A binder at this site on the DHHA1 domain-containing protein from Mesangiospermae faced a mixed chemical problem. The target's helices and loops placed nonpolar side chains, which favor burial, right beside acidic and basic ones, which are costly to strip of water.

Target sequence: MQKAVKVATEMADTAIADGKAFCISPIDVGLDPAAAREAVVKVMEKKGLPIMVFSKDAVTNKAVVYAGVPVNGDTSKGLEVSEWLTAALGPIKGRCGKGKGGLAQGQGTHATHMKEAMDIATEFASMKLR

Starting antibody Fv: VH: EVQLQQSGTVLARPGASVKMSCEASGYTLRYVTFHWVKQRPGQGLEWIGAIYPKTGDTSYIQKFKGKAKLTAVTSTTSVYMELSSLTNEDSAVYYCTLFNLLLLTTYWGQGTLVTVSA VL: EIVLTQSPVTLSVTPGDSVSLSCRASRDVAIALHWFQQTSHESPRLLIKYVKKLLSGIPSRFSGSGSGTDFTLSINSVETEDFGMYFCQQLGIYWSTFGGGTKLEIK

Computed backbone of the complex, before any changes:
Amino acid sequence: MQKAVKVATEMADTAIADGKAFCISPIDVGLDPAAAREAVVKVMEKKGLPIMVFSKDAVTNKAVVYAGVPVNGDTSKGLEVSEWLTAALGPIKGRCGKGKGGLAQGQGTHATHMKEAMDIATEFASMKLR
Amino acid sequence: EVQLQQSGTVLARPGASVKMSCEASGYTLRYVTFHWVKQRPGQGLEWIGAIYPKTGDTSYIQKFKGKAKLTAVTSTTSVYMELSSLTNEDSAVYYCTLFNLLLLTTYWGQGTLVTVSA
Amino acid sequence: EIVLTQSPVTLSVTPGDSVSLSCRASRDVAIALHWFQQTSHESPRLLIKYVKKLLSGIPSRFSGSGSGTDFTLSINSVETEDFGMYFCQQLGIYWSTFGGGTKLEIK
Repeated sequence: MQKAVKVATEMADTAIADGKAFCISPIDVGLDPAAAREAVVKVMEKKGLPIMVFSKDAVTNKAVVYAGVPVNGDTSKGLEVSEWLTAALGPIKGRCGKGKGGLAQGQGTHATHMKEAMDIATEFASMKLR
Repeated sequence: EVQLQQSGTVLARPGASVKMSCEASGYTLRYVTFHWVKQRPGQGLEWIGAIYPKTGDTSYIQKFKGKAKLTAVTSTTSVYMELSSLTNEDSAVYYCTLFNLLLLTTYWGQGTLVTVSA
Repeated sequence: EIVLTQSPVTLSVTPGDSVSLSCRASRDVAIALHWFQQTSHESPRLLIKYVKKLLSGIPSRFSGSGSGTDFTLSINSVETEDFGMYFCQQLGIYWSTFGGGTKLEIK
């Protein structure tokens, strides 16, 4: 859990340094949605930018995805968390849960395509945020 | 804009197979899924299944497992549906639809009419 | 499997009436609910995506509301071109289902 927050925070710092308005980060918390949520919430609190984290379990070929978009922030204009997560879940055959408070989660059954899921998440957010 | 062009009308006998095609053209087609929908005359819309061409992954509703087979050529925007062991119940219009993951919107083809008769 | 139940099955109105069409999902579909119109033997036309997002070119008399399991399509002041079939759709990337439809017909 704390390692995942550290990794996600470092990825967010890299994204900010590269001039990006959002962060996509793989993390290693297996299929634990609470740990994924903690990483998303902590990074949004500290850095104030949209973030999506991905964690997979190669044995079961499953992945957990957790996304957050800060409410009331200028960087969140045009990016809706449920839409963002829906696009990202495509390659891993996932379903998106109902988003609430700028947070959404999902789980997929084709984690071997997680790299493509991350690429779509990046392109989707880039289109929405300029 | 995205356009879907489906193959033409099919007349078939019971027991035969038919393979129909759907080709997409337009912008922003890197991340798309194709879905197939059945509509018998005077009836509602019935979802058959979907394919993601980039991975070849498919999903089918239980009723169409073993009846319908979806395929795609990797690197193209063309997909196919094959229906096997045709019966009169398979006579319908079959729509190809495209879900664009980046635009989160759908497009519909013009439909392919399949008529099965002795 | 998600089941979408539309009601009423048929709605008879005169032009100028305002109407509401219901779609109920057997489980929570969040905002992944869309509305289609089919007024001819041609393919259905997407009216509203993600519950309430009106497509470009669709008249503002159409609107959508709801979340989770209960969804409504509203038509404020029905016009003659609006008569036809309306379907709700749950649409995921690899999975979808349709409601049975509501027929909007002239009284």

All structures and outcomes were computed rather than measured, with each edit assessed from a model of the complex. HC and LC mark the binder's heavy and light chain residues, numbered sequentially along each chain, and unprefixed residues belong to the target. Each round edited the parent, the best design so far.

## Round 1: HC Y52H

The HC Y52H edit compromised predicted affinity for the target. In the parent, this CDR-H2 tyrosine lay against target E116 and hydrogen-bonded to it. The histidine variant could not be placed reliably, so the cause of the loss remained unclear.

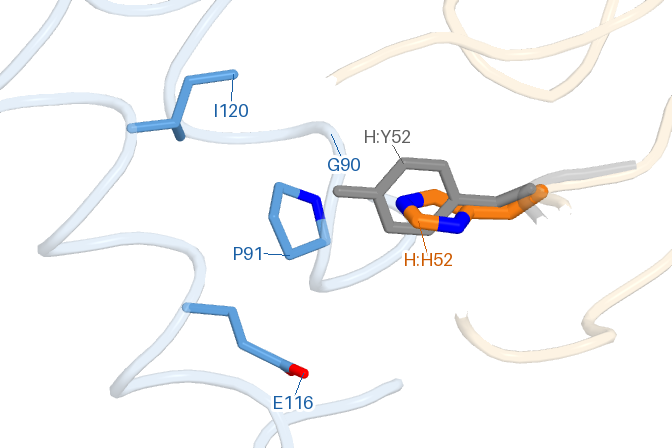
HC Y52H, with the old side chain in gray, the new one in orange, and target G90, P91, E116 and I120 in blue. Dashes in these pictures mark polar contacts in a single prediction; the text follows the consensus of the predictions, so the two can differ.

## Round 2: HC L102F

With HC L102F, recognition of the target was predicted to deteriorate. The CDR-H3 leucine had nestled against E123, F124 and M127 on a target helix. Phenylalanine gave no dependable binding geometry despite being nonpolar too, which suggested that size and shape mattered here.

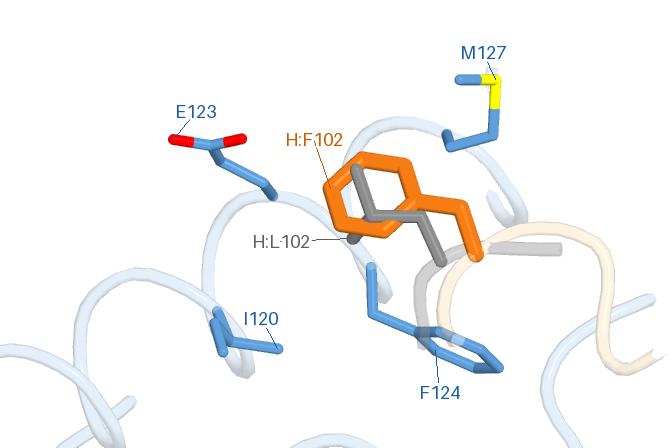
HC L102F beside target I120, E123, F124 and M127.

## Round 3: HC Y31P

Modelled binding, given HC Y31P, dropped. The CDR-H1 tyrosine had covered target E116 and I120, whereas the variant's placement was uncertain. Proline removes the broad aromatic face and restricts the backbone, and either change could have been responsible.

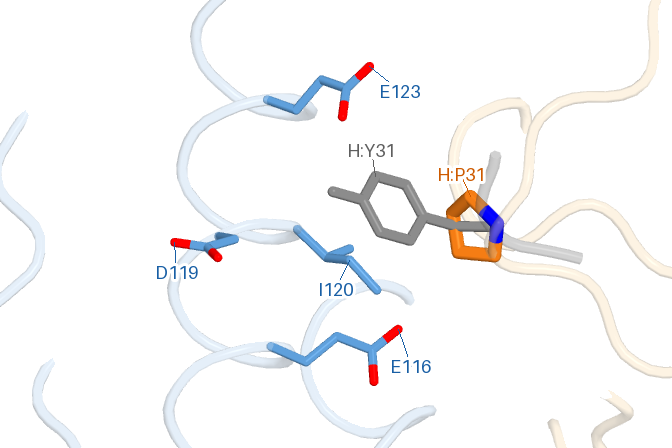
HC Y31P beside target E116, D119, I120 and E123.

## Round 4: HC L101R

The HC L101R edit weakened predicted affinity. This CDR-H3 leucine had only grazed target A87, G90, P91, I120 and F124, and arginine yielded no trustworthy complex. Those largely nonpolar neighbors probably offered little to compensate a bulky, charged group for leaving water.

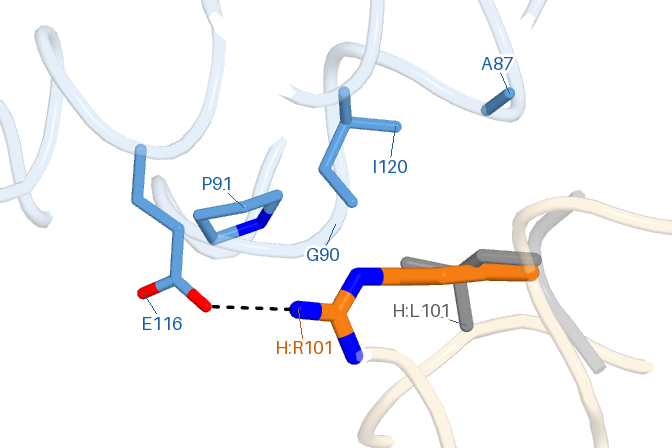
HC L101R among target A87, G90, P91, E116 and I120.

## Round 5: LC I31S

Once LC I31S was made, recognition was expected to worsen. The CDR-L1 isoleucine had no consistent partner on the target, and the serine variant had no well-defined placement. The contacts did not explain this loss.

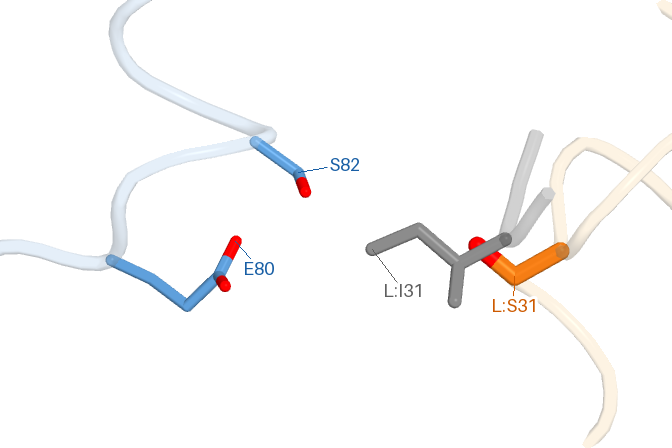
LC I31S near target E80 and S82.

## Round 6: HC T58D

Computed binding stayed about level with HC T58D. The CDR-H2 threonine had made no lasting contact, while the aspartate hydrogen-bonded through its backbone to target K93. Such a bond does not require an acidic side chain, and it brought no evident benefit. The parent was retained.

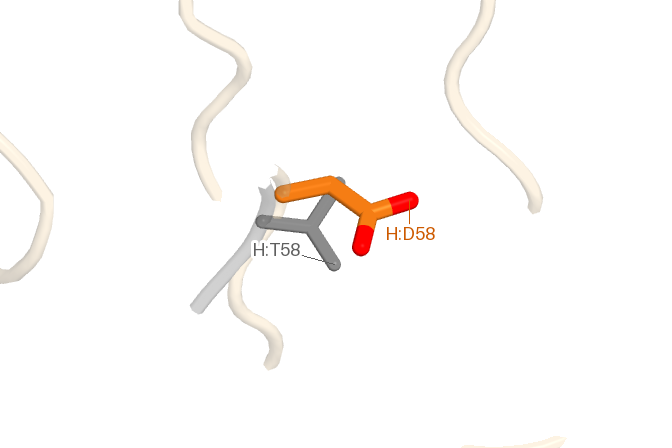
HC T58D, with no target residue close enough to be drawn.

## Round 7: HC L102R

The HC L102R edit reduced predicted affinity. Leucine's fit against target E123, F124 and M127 gave way to an uncertain arrangement. Arginine could in principle have paired with E123, but, as with phenylalanine, the position appeared to prefer the smaller aliphatic side chain.

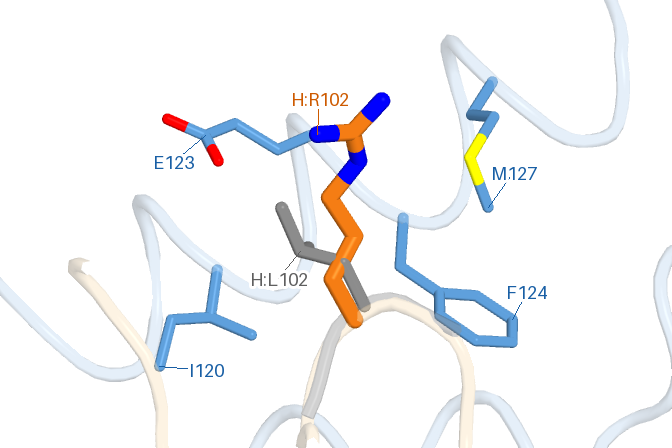
HC L102R beside target I120, E123, F124 and M127.

## Round 8: HC L104K

With HC L104K, modelled recognition deteriorated. This CDR-H3 leucine had spanned target E83, A87 and F124, and the lysine variant could not be positioned with confidence. Placing a charge beside alanine and phenylalanine plausibly cost more than any attraction to E83 repaid.

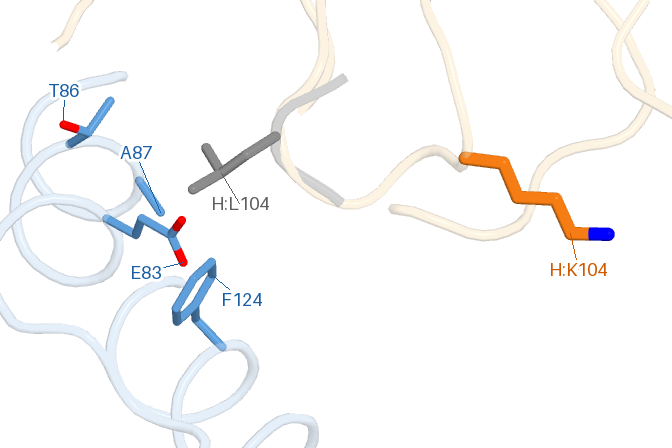
HC L104K, laid onto the parent's pose, with target E83, T86, A87 and F124.

## Round 9: LC G92M

Predicted binding, given LC G92M, rose. The CDR-L3 glycine had no regular contact with the target, whereas methionine just reached R95. A longer side chain may have begun to fill space beside that target loop, though so light a touch was only a partial explanation. This variant became the parent.

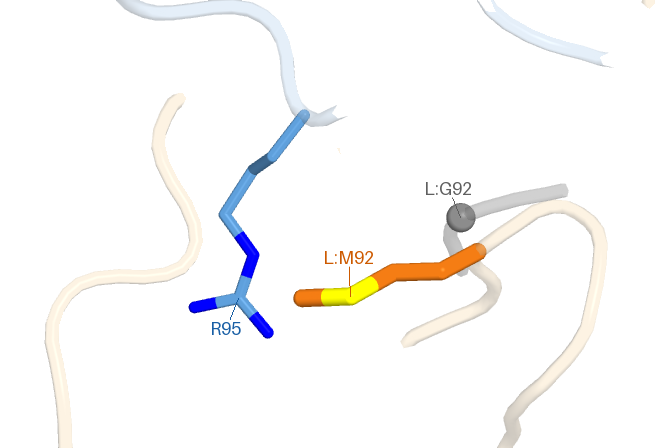
LC G92M beside target R95.

## Round 10: LC M92Y

The LC M92Y edit boosted predicted affinity. Where methionine had brushed target R95, tyrosine rested against R95 and C96 and hydrogen-bonded to the C96 backbone. A flat ring tipped with a hydroxyl likely suited this loop by offering both packing surface and a polar partner. The tyrosine was carried forward.

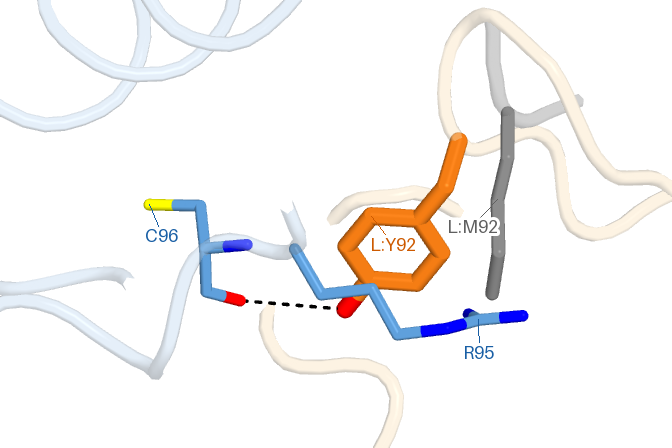
LC M92Y beside target R95 and C96.

## Round 11: HC L102D

With HC L102D, recognition was predicted to deteriorate sharply. No reliable complex emerged to replace leucine's packing against target E123, F124 and M127. Aspartate probably imposed two penalties, removing nonpolar surface and bringing a negative charge toward E123.

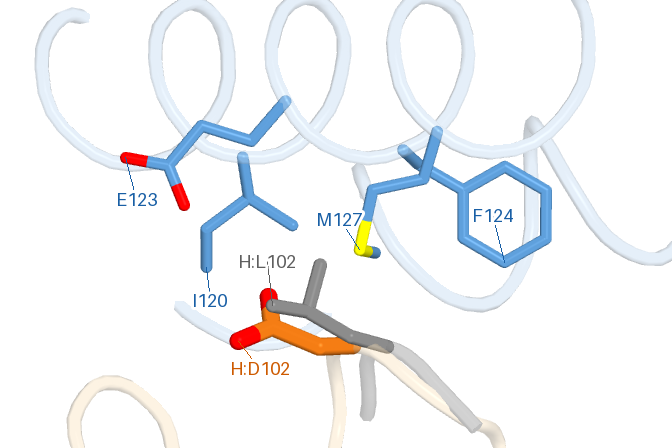
HC L102D beside target I120, E123, F124 and M127.

## Round 12: LC K53Y

Computed binding fell with LC K53Y. The CDR-L2 lysine had formed a salt bridge with target E83, while tyrosine found no stable contact. The charge pair therefore seemed useful, and a neutral ring could not reproduce it.

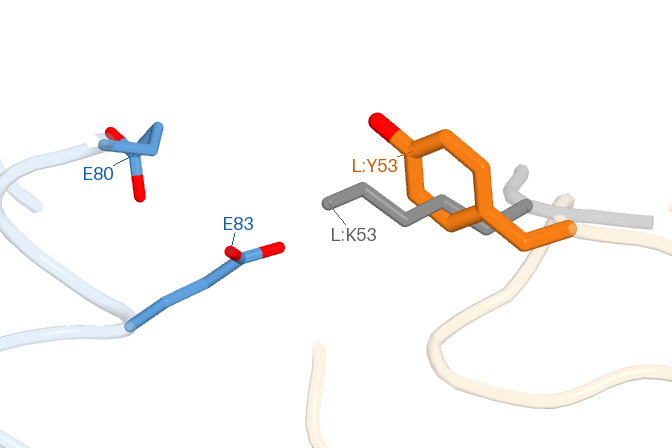
LC K53Y near target E80 and E83.

## Round 13: LC W95T

The LC W95T edit largely spared predicted affinity. The CDR-L3 tryptophan had leaned on target R95. Threonine lost that contact, and LC I93 also lost its packing with target T86. Both contacts appeared dispensable in this setting, but with nothing gained, the parent stayed.

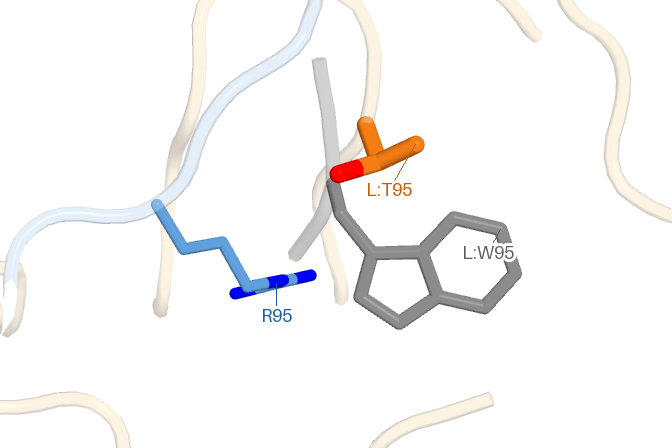
LC W95T beside target R95.

## Round 14: HC Y52D

After HC Y52D, recognition was expected to continue essentially unaltered. Tyrosine had packed against target P91 and E116 and hydrogen-bonded to the latter, whereas aspartate held no persistent contact. Also lost were the packing of HC K54 with E116, that of HC T55 with H113, and a backbone hydrogen bond from HC T58 to K93.

Meanwhile, HC L101 settled against target A87 and LC I31 against S82, perhaps compensating. The tyrosine's hydrogen bond thus seemed nonessential, although histidine had fared worse in an earlier parent. The edit was not kept.

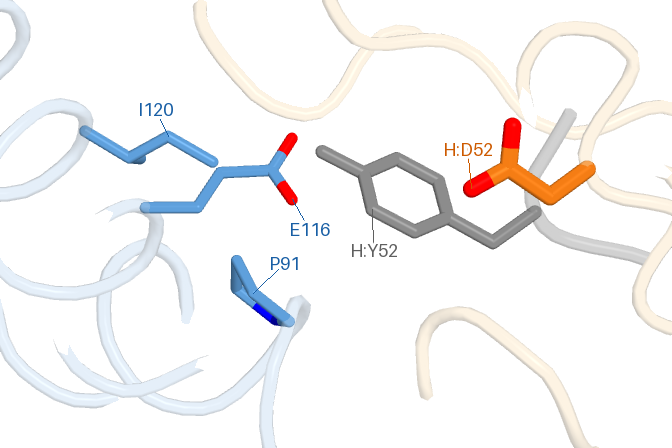
HC Y52D near target P91, E116 and I120.

## Round 15: HC D57P

Modelled binding, given HC D57P, dropped steeply. The CDR-H2 aspartate had lain against target K93, and proline maintained no contact. Removing an acid near that lysine may have hurt, and proline may also have distorted the binder loop.

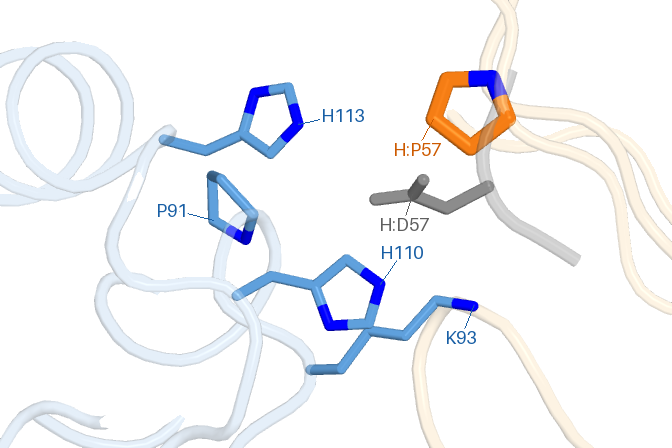
HC D57P near target P91, K93, H110 and H113.

## Round 16: LC I93F

The LC I93F edit greatly boosted predicted affinity. The CDR-L3 isoleucine had touched target T86, L89 and G90, while phenylalanine lay against G90 alone. Elsewhere, HC L101 gained packing with A87, LC I2 in the framework with R95, and LC A30 with G97. Packing was lost between HC Y52 and P91, HC K54 and E116, and HC T55 and H113.

Glycine leaves its backbone accessible to a flat ring, so a better fit over G90 may have reseated the binder. The gain could not be assigned to any one contact. This variant became the parent.

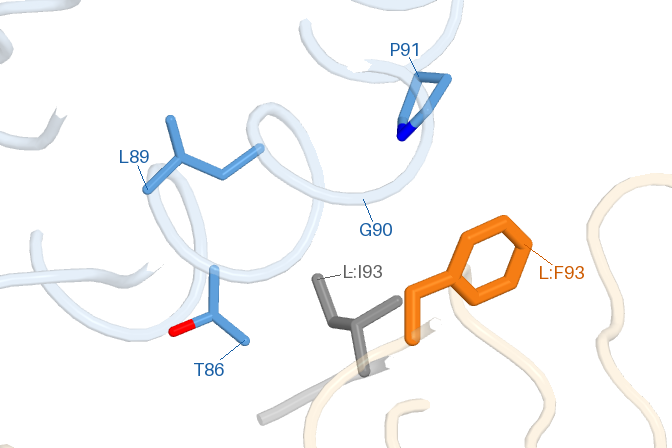
LC I93F beside target T86, L89, G90 and P91.

## Round 17: LC A30G

With LC A30G, computed recognition remained about the same. The CDR-L1 alanine had sat against target C96 and G97, while glycine only skimmed those residues and K98. LC Y92 regained a hydrogen bond to the C96 backbone, but HC L102 lost its packing with M127 and LC I2 with R95. These changes may have cancelled out, and the parent was kept.

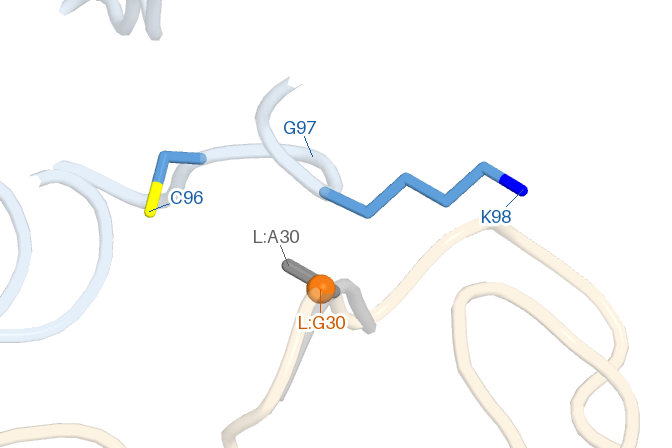
LC A30G beside target C96, G97 and K98.

## The resulting design and the site's preferences

The best design came from round 16. It differed from the start by LC G92Y and LC I93F, and its predicted binding was far better, with a confidently modelled interface.

Final sequence: VH: EVQLQQSGTVLARPGASVKMSCEASGYTLRYVTFHWVKQRPGQGLEWIGAIYPKTGDTSYIQKFKGKAKLTAVTSTTSVYMELSSLTNEDSAVYYCTLFNLLLLTTYWGQGTLVTVSA VL: EIVLTQSPVTLSVTPGDSVSLSCRASRDVAIALHWFQQTSHESPRLLIKYVKKLLSGIPSRFSGSGSGTDFTLSINSVETEDFGMYFCQQLYFYWSTFGGGTKLEIK

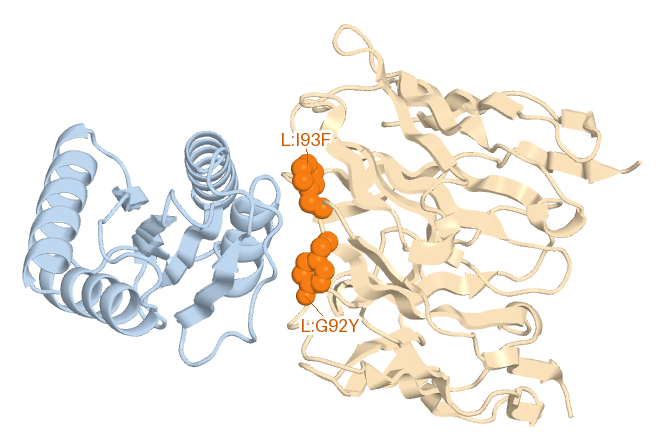
The whole final complex, with the target in pale blue, the binder in pale orange, and the changed side chains LC Y92 and LC F93 as orange spheres.

Against the target's helices, the predictions favored leucines at HC 101, 102 and 104, which together covered A87, I120, F124 and M127. Charged partners flanked them: LC K53 paired with target E83 despite the nearby like charge of K128, while HC R30 and HC K54, neither tested by an edit, paired with E123 and E116. Tyrosine at HC 31 added packing along the helix, and tyrosine at HC 52 hydrogen-bonded to E116 but appeared replaceable by aspartate.

The predicted gains came from aromatic side chains in CDR-L3, with tyrosine at LC 92 against target R95 and phenylalanine at LC 93 over G90. The predictions disfavored charge in place of the three CDR-H3 leucines, a bulkier ring at HC 102, proline at HC 31 or HC 57, histidine at HC 52, serine at LC 31, and trading the LC K53 salt bridge for a neutral ring.